# Reshaping a minibinder for a fatty acid-binding protein

The target is the brain-like fatty acid-binding protein of Amphiura filiformis.

Target sequence: MAGAQETAEVKVMVNFSGTWKLEKSENFDELLKAMGVGFIARKAITGLKPEFTITQDENNFHIISKNRLQSRESRFKVGEEFREKHPLKDDVNRLLVTWEGDTLVQTPLDEGTKERADKMTRSLEDGKMIIRTYKGDIVATRTFVKS

Starting binder sequence: MTEAERKFAEVYAEVVEDYPSFRDPVKKRYVRDKIFEGMDAAKMSREAMRRLIREVIRAIAENQ

Structure prediction before any mutation:
Amino acid sequence: MAGAQETAEVKVMVNFSGTWKLEKSENFDELLKAMGVGFIARKAITGLKPEFTITQDENNFHIISKNRLQSRESRFKVGEEFREKHPLKDDVNRLLVTWEGDTLVQTPLDEGTKERADKMTRSLEDGKMIIRTYKGDIVATRTFVKS
Amino acid sequence: MTEAERKFAEVYAEVVEDYPSFRDPVKKRYVRDKIFEGMDAAKMSREAMRRLIREVIRAIAENQ
Repeated sequence: MAGAQETAEVKVMVNFSGTWKLEKSENFDELLKAMGVGFIARKAITGLKPEFTITQDENNFHIISKNRLQSRESRFKVGEEFREKHPLKDDVNRLLVTWEGDTLVQTPLDEGTKERADKMTRSLEDGKMIIRTYKGDIVATRTFVKS
Repeated sequence: MTEAERKFAEVYAEVVEDYPSFRDPVKKRYVRDKIFEGMDAAKMSREAMRRLIREVIRAIAENQ
């Protein structure tokens, strides 16, 4: 019997699994304003503290986003287009998540609108999850700690 | 209850039928109160109220 031994490399992959609570928020009001969010909505949003529960298996992600008012669920595989329902319309948002180094980059695939961010990234820095959201020249940075 | 408060309560109840998690006024008092506090309900049409309420709910859902 001829056998070929194939040695699989074990890749150490950044793992975002955990429950993450908001610790700090920088420039988020300015981001929301740039996206056309009105004053009342900005006051309400910036008064909330989101929590993310992430289950990651290699490139497969399940993310539950929760605040005191509402819960939202997303499932995706890095590199594969996925869809999320719009909360008020029969529209769907088409999204793609890719790796750039150890950073997850989420990009919308549909035409940009004022009310949609240009992209959002997730990275791990000193054991904290950093979410950066981009709109034009504005970058909002939200820092989350594992609970 | 003022006329403005009654009008807002009716419109809010209509809009949140599409958002079950916002139908519970005890749990959602924060958001409902922020909306009413920030609006001039006496001068707003019901349609303007609907748009504002939807805008706030959508913004919360999309920006967590």

Every structure and binding outcome described here comes from computation, and none has been measured.

## Variant 1: Y30→R

Can arginine stand in for Y30, in helix 2 of the starting binder?

Prediction: The swap is predicted to impair binding severely. Binder Y30 hydrogen-bonds to the backbone of target A44 and rests against A44, L48 and R68. With arginine, the binder cannot be placed reliably, perhaps because a flexible, positive side chain suits neither the nonpolar patch nor nearby R68. The starting design remains the template, the best design so far, on which each variant is built.

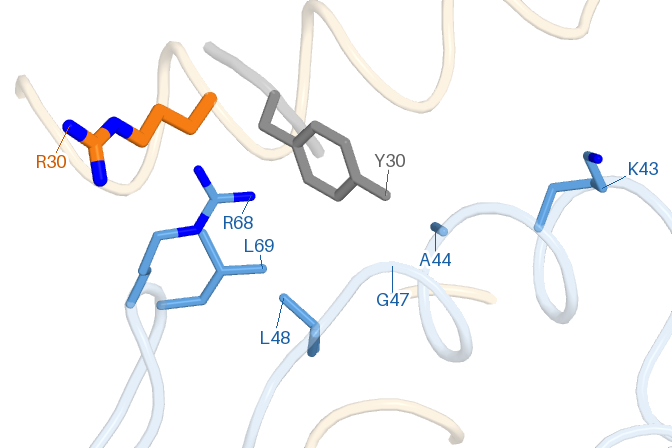
Y30→R, with the old side chain in gray, the new one in orange, and target residues including A44, L48 and R68 in blue. These views use one predicted model apiece and draw its polar contacts as dashes; only those that persist from model to model count as bonds in the text.

## Variant 2: S21→Q/R54→E/R58→K

What follows from one loop swap and two in helix 3?

Prediction: Predicted affinity is essentially unchanged, and the template stays. Binder S21 only grazes target L69 and Q70, whereas Q21 hydrogen-bonds to the backbone of P87. Binder position 54 loses a faint contact with target L88, while K58 leans on that leucine as arginine did. These changes may be minor, or may cancel.

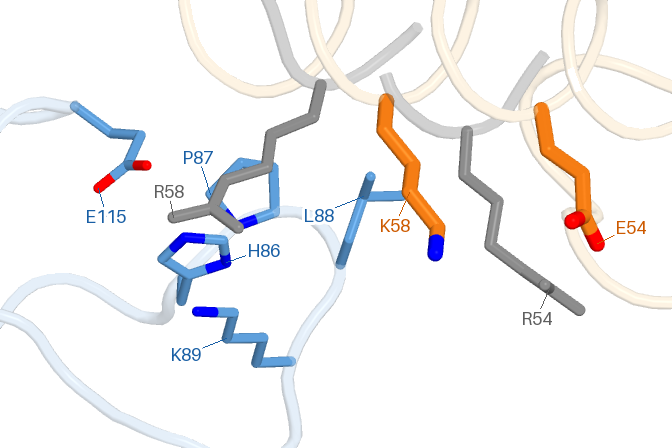
R58→K and R54→E, with target P87, L88 and K89.

## Variant 3: Y19→V

How does a smaller side chain fare at loop position 19?

Prediction: This variant is predicted to bind more weakly and is set aside. Both tyrosine and valine touch target L88, and binder K27 gains a contact with target R68, so the contacts offer no clear explanation.

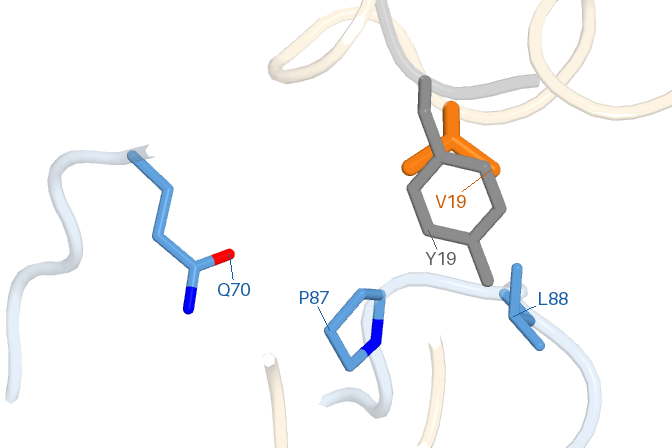
Y19→V, with target Q70, P87 and L88.

## Variant 4: K27→H/V31→Y

What happens when helix 2 receives two rings?

Prediction: Predicted affinity is much lower. In the template, binder V31 sits against target L69 and binder K27 just reaches it. The variant has no dependable placement. Tyrosine may crowd a space that fits valine, but the two swaps cannot be judged separately.

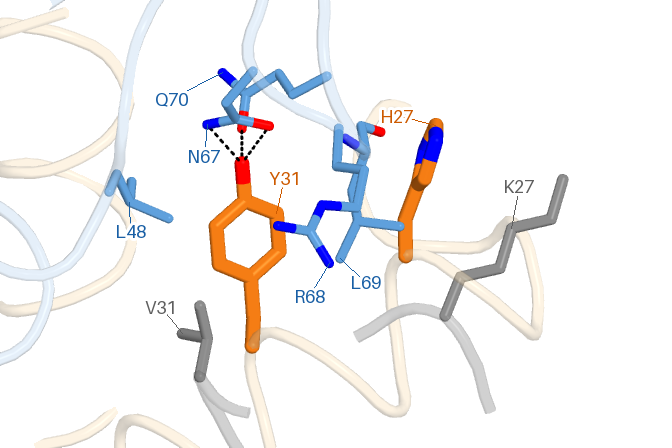
V31→Y and K27→H, with target R68, L69 and Q70.

## Variant 5: Y30→L

Can nonpolar leucine serve at position 30?

Prediction: The binder is predicted to bind far more weakly. No trustworthy arrangement emerges to replace the tyrosine's contacts with target A44, L48 and R68. Leucine has neither a flat ring nor a hydroxyl for the A44 backbone, suggesting that hydrophobicity alone is insufficient here.

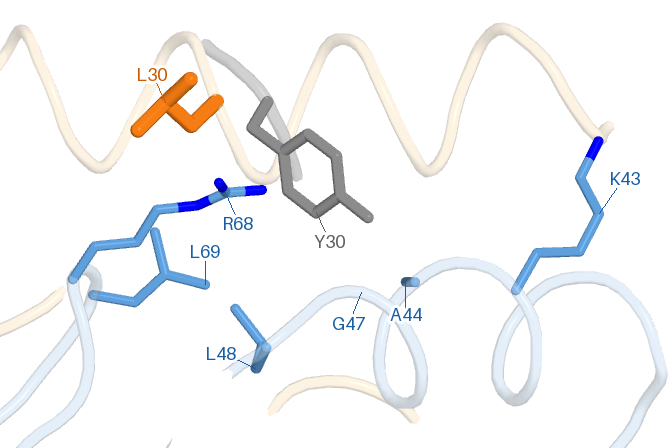
Y30→L, with target A44, L48 and R68.

## Variant 6: Y19→F/Y30→A

What if one tyrosine loses its hydroxyl and another its whole ring?

Prediction: Together these swaps are predicted to impair binding greatly. Binder Y19 originally meets target L88, and Y30 the patch around target A44; afterward, the binder's position is uncertain. The earlier Y30 swaps make alanine the likelier cause, although Y19→F may contribute.

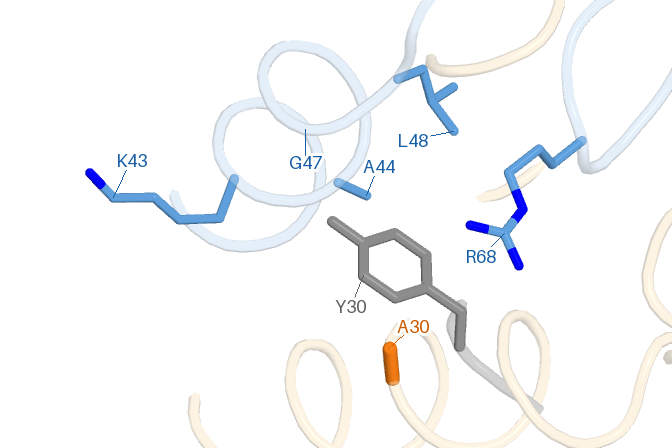
Y30→A, with target A44, L48 and R68.

## Variant 7: Y19→F/V56→Y/N63→V

How does Y19→F combine with swaps in helix 3 and the tail?

Prediction: Modelled affinity is far lower, with no reliable complex. In the template, binder Y19 touches target L88, V56 lies against target I40 and A41, and N63 meets target L32. Tyrosine could be too bulky at 56, though no variant isolates that swap.

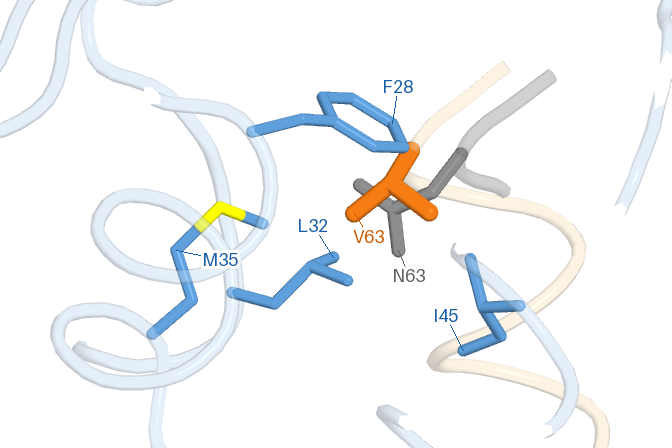
N63→V, with target L32, M35 and I45.

## Variant 8: Y30→M

Does flexible methionine suit position 30?

Prediction: Much weaker binding is predicted, and the binder's placement is unresolved. Methionine can mould itself to nonpolar surfaces but cannot donate tyrosine's hydrogen bond to target A44. Taken with arginine and leucine, it suggests that the site needs the ring, the hydroxyl or both.

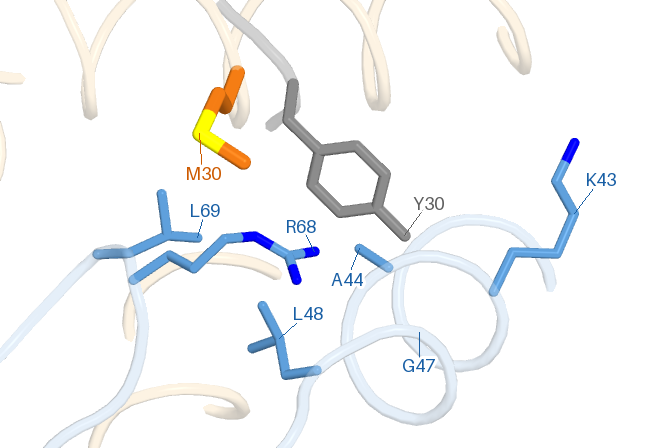
Y30→M, with target A44, L48 and R68.

## Variant 9: F22→Y/V31→A/L52→F

What comes of enlarging two side chains while trimming a third?

Prediction: The combination is predicted to impair binding sharply. Binder F22, V31 and L52 originally touch target Q70, L69 and I40, respectively, and the variant finds no convincing fit. Alanine might leave a gap, or phenylalanine might crowd I40, but the cause is unsettled.

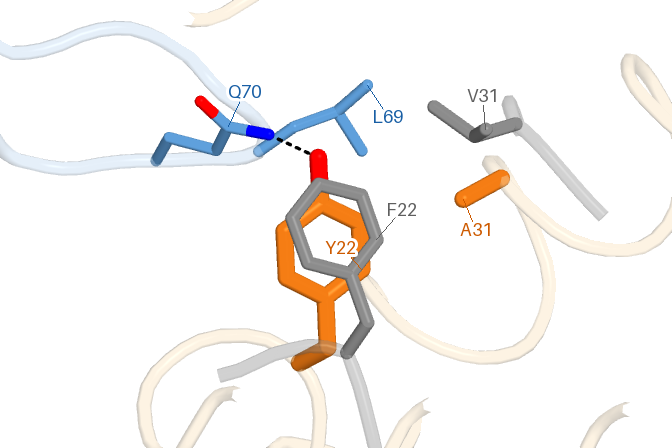
F22→Y and V31→A, with target L69 and Q70.

## Variant 10: S21→K/A59→L

How do a loop lysine and a helix 3 leucine affect the design?

Prediction: Computed affinity is much lower. Binder S21 skims target L69 and Q70, while binder A59 lightly meets target V37, A41 and I45. That nonpolar patch may lack room for leucine, but with two swaps and no reliable structure, this is only an inference.

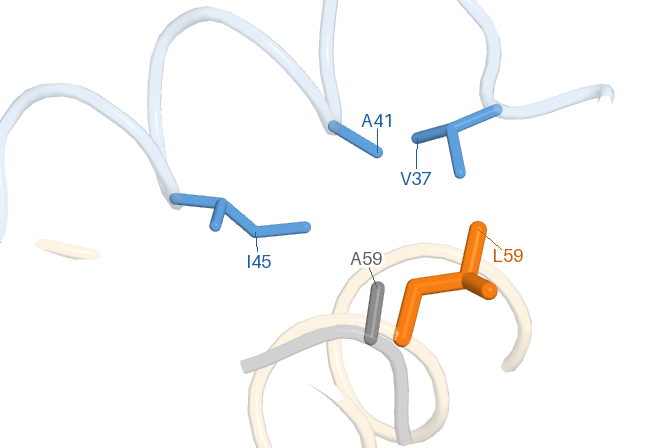
A59→L, with target V37, A41 and I45.

## Variant 11: E55→W

What does tryptophan do at position 55 in helix 3?

Prediction: This variant is predicted to bind much more weakly, so the starting design is still the template. Binder E55 only brushes target G38, yet tryptophan leaves the complex poorly defined. So slight a contact explains little; the large ring may not fit beside the target loop.

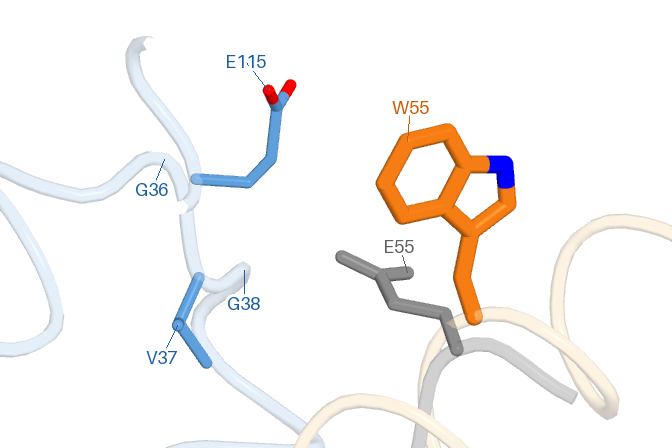
E55→W, with target G36, V37 and G38.

## Variant 12: R58→E/I60→L/N63→Y

What is the effect of three swaps near the binder's C-terminus?

Prediction: They are predicted to improve binding, and all three enter the template. Binder N63 touched only target L32, whereas Y63 spreads across L32, M35, V37 and I45 and hydrogen-bonds to the E115 backbone. Binder L60 keeps isoleucine's contact with target A44, adding I45, L69 and a backbone hydrogen bond to Q70. Position 58 stays against target L88.

Elsewhere, the backbone of binder E62 gains a bond to target R72, and binder Q64 loses one to target N67. Broader nonpolar coverage plausibly explains the gain, although no single swap can take the credit.

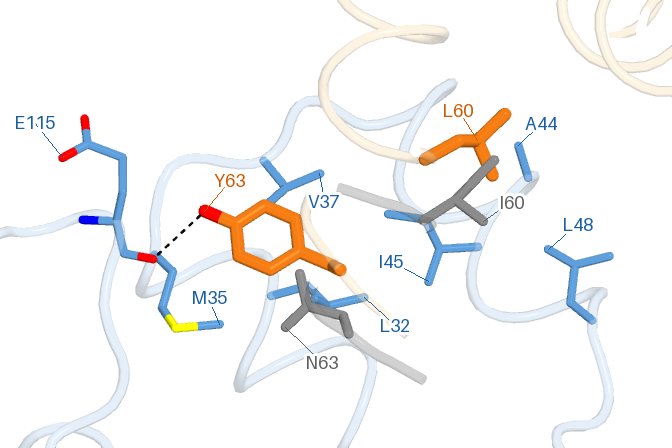
N63→Y and I60→L, with target L32, M35, V37, A44 and I45.

## Variant 13: Y30→A/G38→V/A61→L

What if the new template loses bulk at 30 and gains it at 38 and 61?

Prediction: Predicted affinity is lower, and these swaps are dropped. Binder A30 loses the bond to target A44 and scarcely reaches R68 and L69. Binder V38 meets target I40, K43 and A44, where glycine only grazed I40, and L61 keeps alanine's contacts with target R72 and L88.

Binder V31 gains contact with target L69, but binder K34 comes close to target R68, another positive charge. Losing tyrosine is the likeliest cause, possibly compounded by that repulsion.

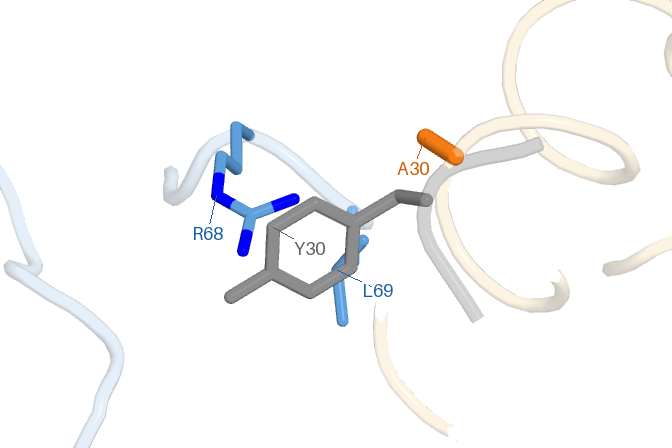
Y30→A, with target R68 and L69 and the old binder overlaid on the new pose.

## Variant 14: A61→I

How does branched isoleucine fare at position 61 in helix 3?

Prediction: The variant is predicted to bind far more tightly and becomes the template. Alanine touched target L88, while isoleucine covers both P87 and L88. Fuller contact with this loop may outweigh the losses: the backbone bond from position 61 to target R72, and the contacts of binder Y19 and K27 with target L88 and Q70, respectively.

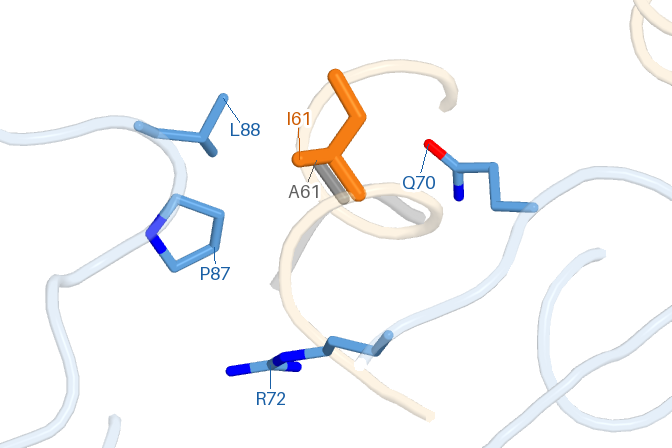
A61→I, with target R72, P87 and L88.

## Variant 15: I61→D

Can the same position carry a negative charge?

Prediction: Expected affinity is about the same, and the template keeps I61. Aspartate still touches target P87 and L88, adding a salt bridge and a backbone hydrogen bond to R72. Binder Y19 and E55 pick up target L88 and A41, while binder L60 loses target L69 and E62 its bond to R72. Charge pairing may compensate for less nonpolar surface, and reaching both loop residues may matter more than hydrophobicity.

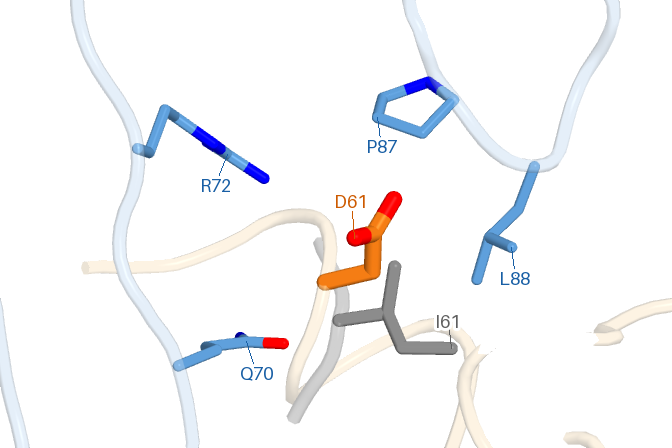
I61→D, with target R72, P87 and L88.

## Variant 16: I35→L

Does moving a side-chain branch in helix 2 matter?

Prediction: Binding is predicted to hold steady, so I35 stays. Either residue makes only glancing contact with target I40, which probably leaves its shape little influence. Binder E62 loses its backbone bond to target R72 without evident cost.

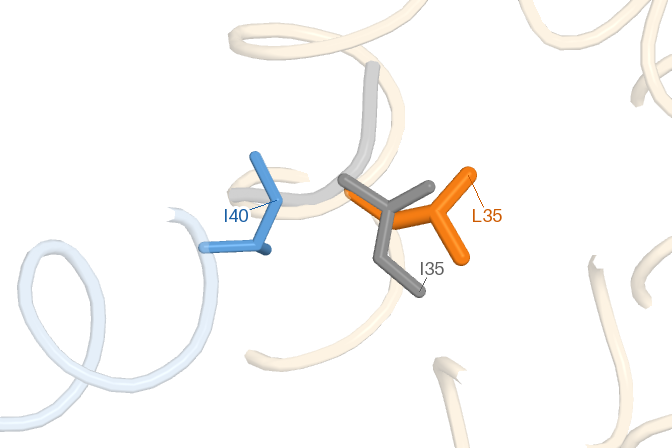
I35→L, with target I40.

## Variant 17: E55→S/E62→D

What happens when two glutamates in helix 3 become shorter residues?

Prediction: Predicted affinity is far lower, and neither swap is kept. In this template, binder E55 hydrogen-bonds to the backbone of target G38; serine makes no lasting contact. Binder D62 retains glutamate's bond to target H86 but loses the backbone bond to R72. That bond also vanished in variants 15 and 16 with little effect, which points tentatively to position 55.

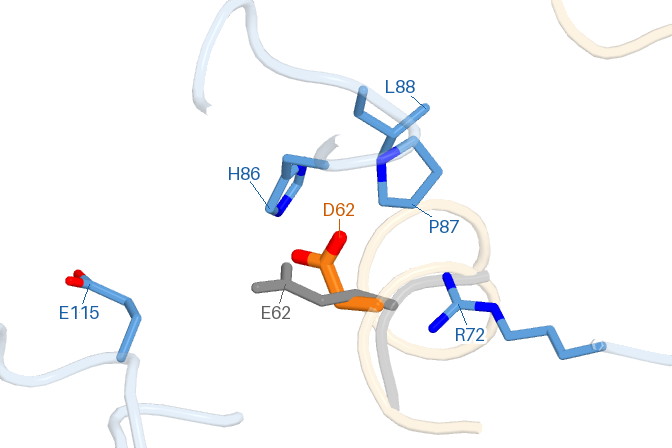
E62→D, with target R72 and H86.

## Variant 18: Q64→M

Can methionine replace the binder's terminal glutamine?

Prediction: This swap is predicted to impair binding heavily, so Q64 stays. Glutamine hydrogen-bonds to target S65, lies against R72 and bonds through its backbone to R142. Methionine, lacking the polar amide, settles instead against target L48, L69 and Q70. Binder Y30 and L60 also lose their bonds to target A44 and Q70, suggesting that the relocated tail disturbs the wider interface.

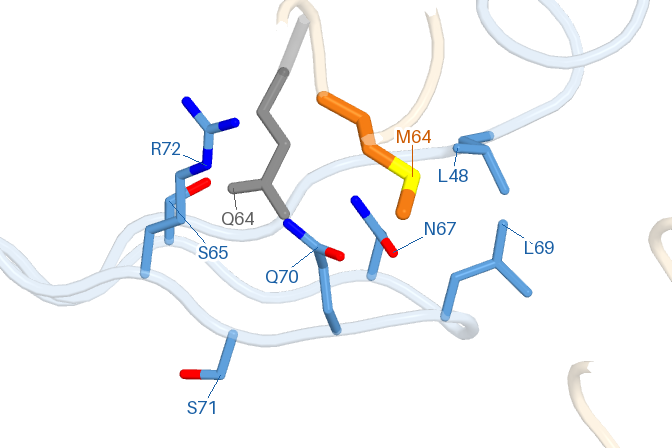
Q64→M, with target L48, S65, L69, Q70 and R72.

## Variant 19: K34→A/E62→M

What results when a charged residue in each of helices 2 and 3 turns nonpolar?

Prediction: Predicted affinity is higher, and both swaps join the template. Binder K34 rested on target A44, while alanine only skims I40 and A44. Binder M62 trades glutamate's hydrogen bonds to target R72 and H86 for contact with P87, L88 and E115. Methionine may suit the nonpolar loop and avoid repelling E115, while removing lysine may ease repulsion from target R68. Their contributions cannot be separated.

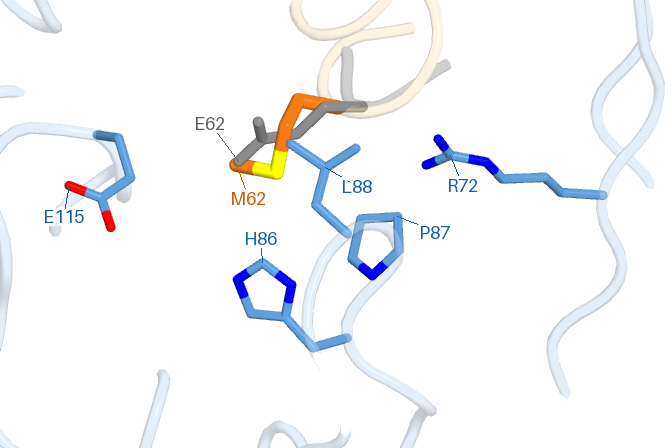
E62→M, with target H86, P87, L88 and E115.

## The resulting design

Variant 19 is the best overall and is predicted to bind far more tightly than the start, with a confidently modelled interface. It carries K34→A/R58→E/I60→L/A61→I/E62→M/N63→Y.

Final binder sequence: MTEAERKFAEVYAEVVEDYPSFRDPVKKRYVRDAIFEGMDAAKMSREAMRRLIREVIEALIMYQ

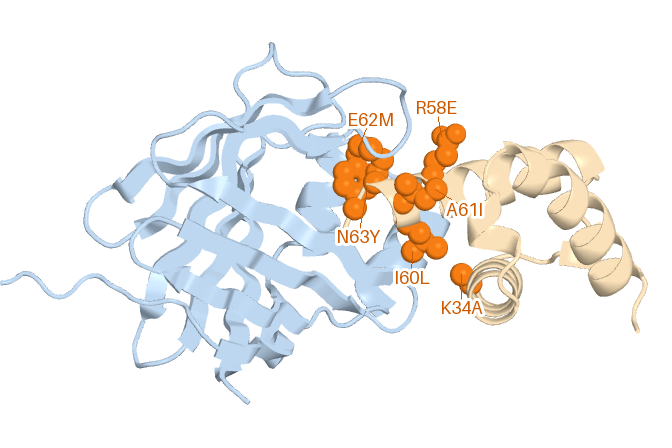
The final complex, with the target in pale blue, the binder in pale orange and side chains that differ from the start as orange spheres.

## What this target wants from a binder

The predictions favor an interface carried by binder Y30, helix 3 and the tail. At 30, they favor tyrosine, whose ring covers the patch around target A44 and L48 while its hydroxyl can bond to the backbone. Medium-sized nonpolar residues at binder 52, 56 and 60, with small A59, fit along the target helix from I40 to I45. Glutamate at 55 reaches the backbone of target G38.

Target P87 and L88 are best met by isoleucine or aspartate at 61, the latter also pairing with target R72. Methionine at 62 and tyrosine at 63 extend the nonpolar contact, although each arrived alongside other swaps. At 64, polar glutamine is favored for its bond to target S65.

The predictions argue against replacing Y30, shrinking Y19 to valine, or placing tryptophan at 55 or methionine at 64. Extra bulk at 31, 52, 56 or 59 and a shorter residue at 55 also look risky, though that evidence comes only from combined swaps.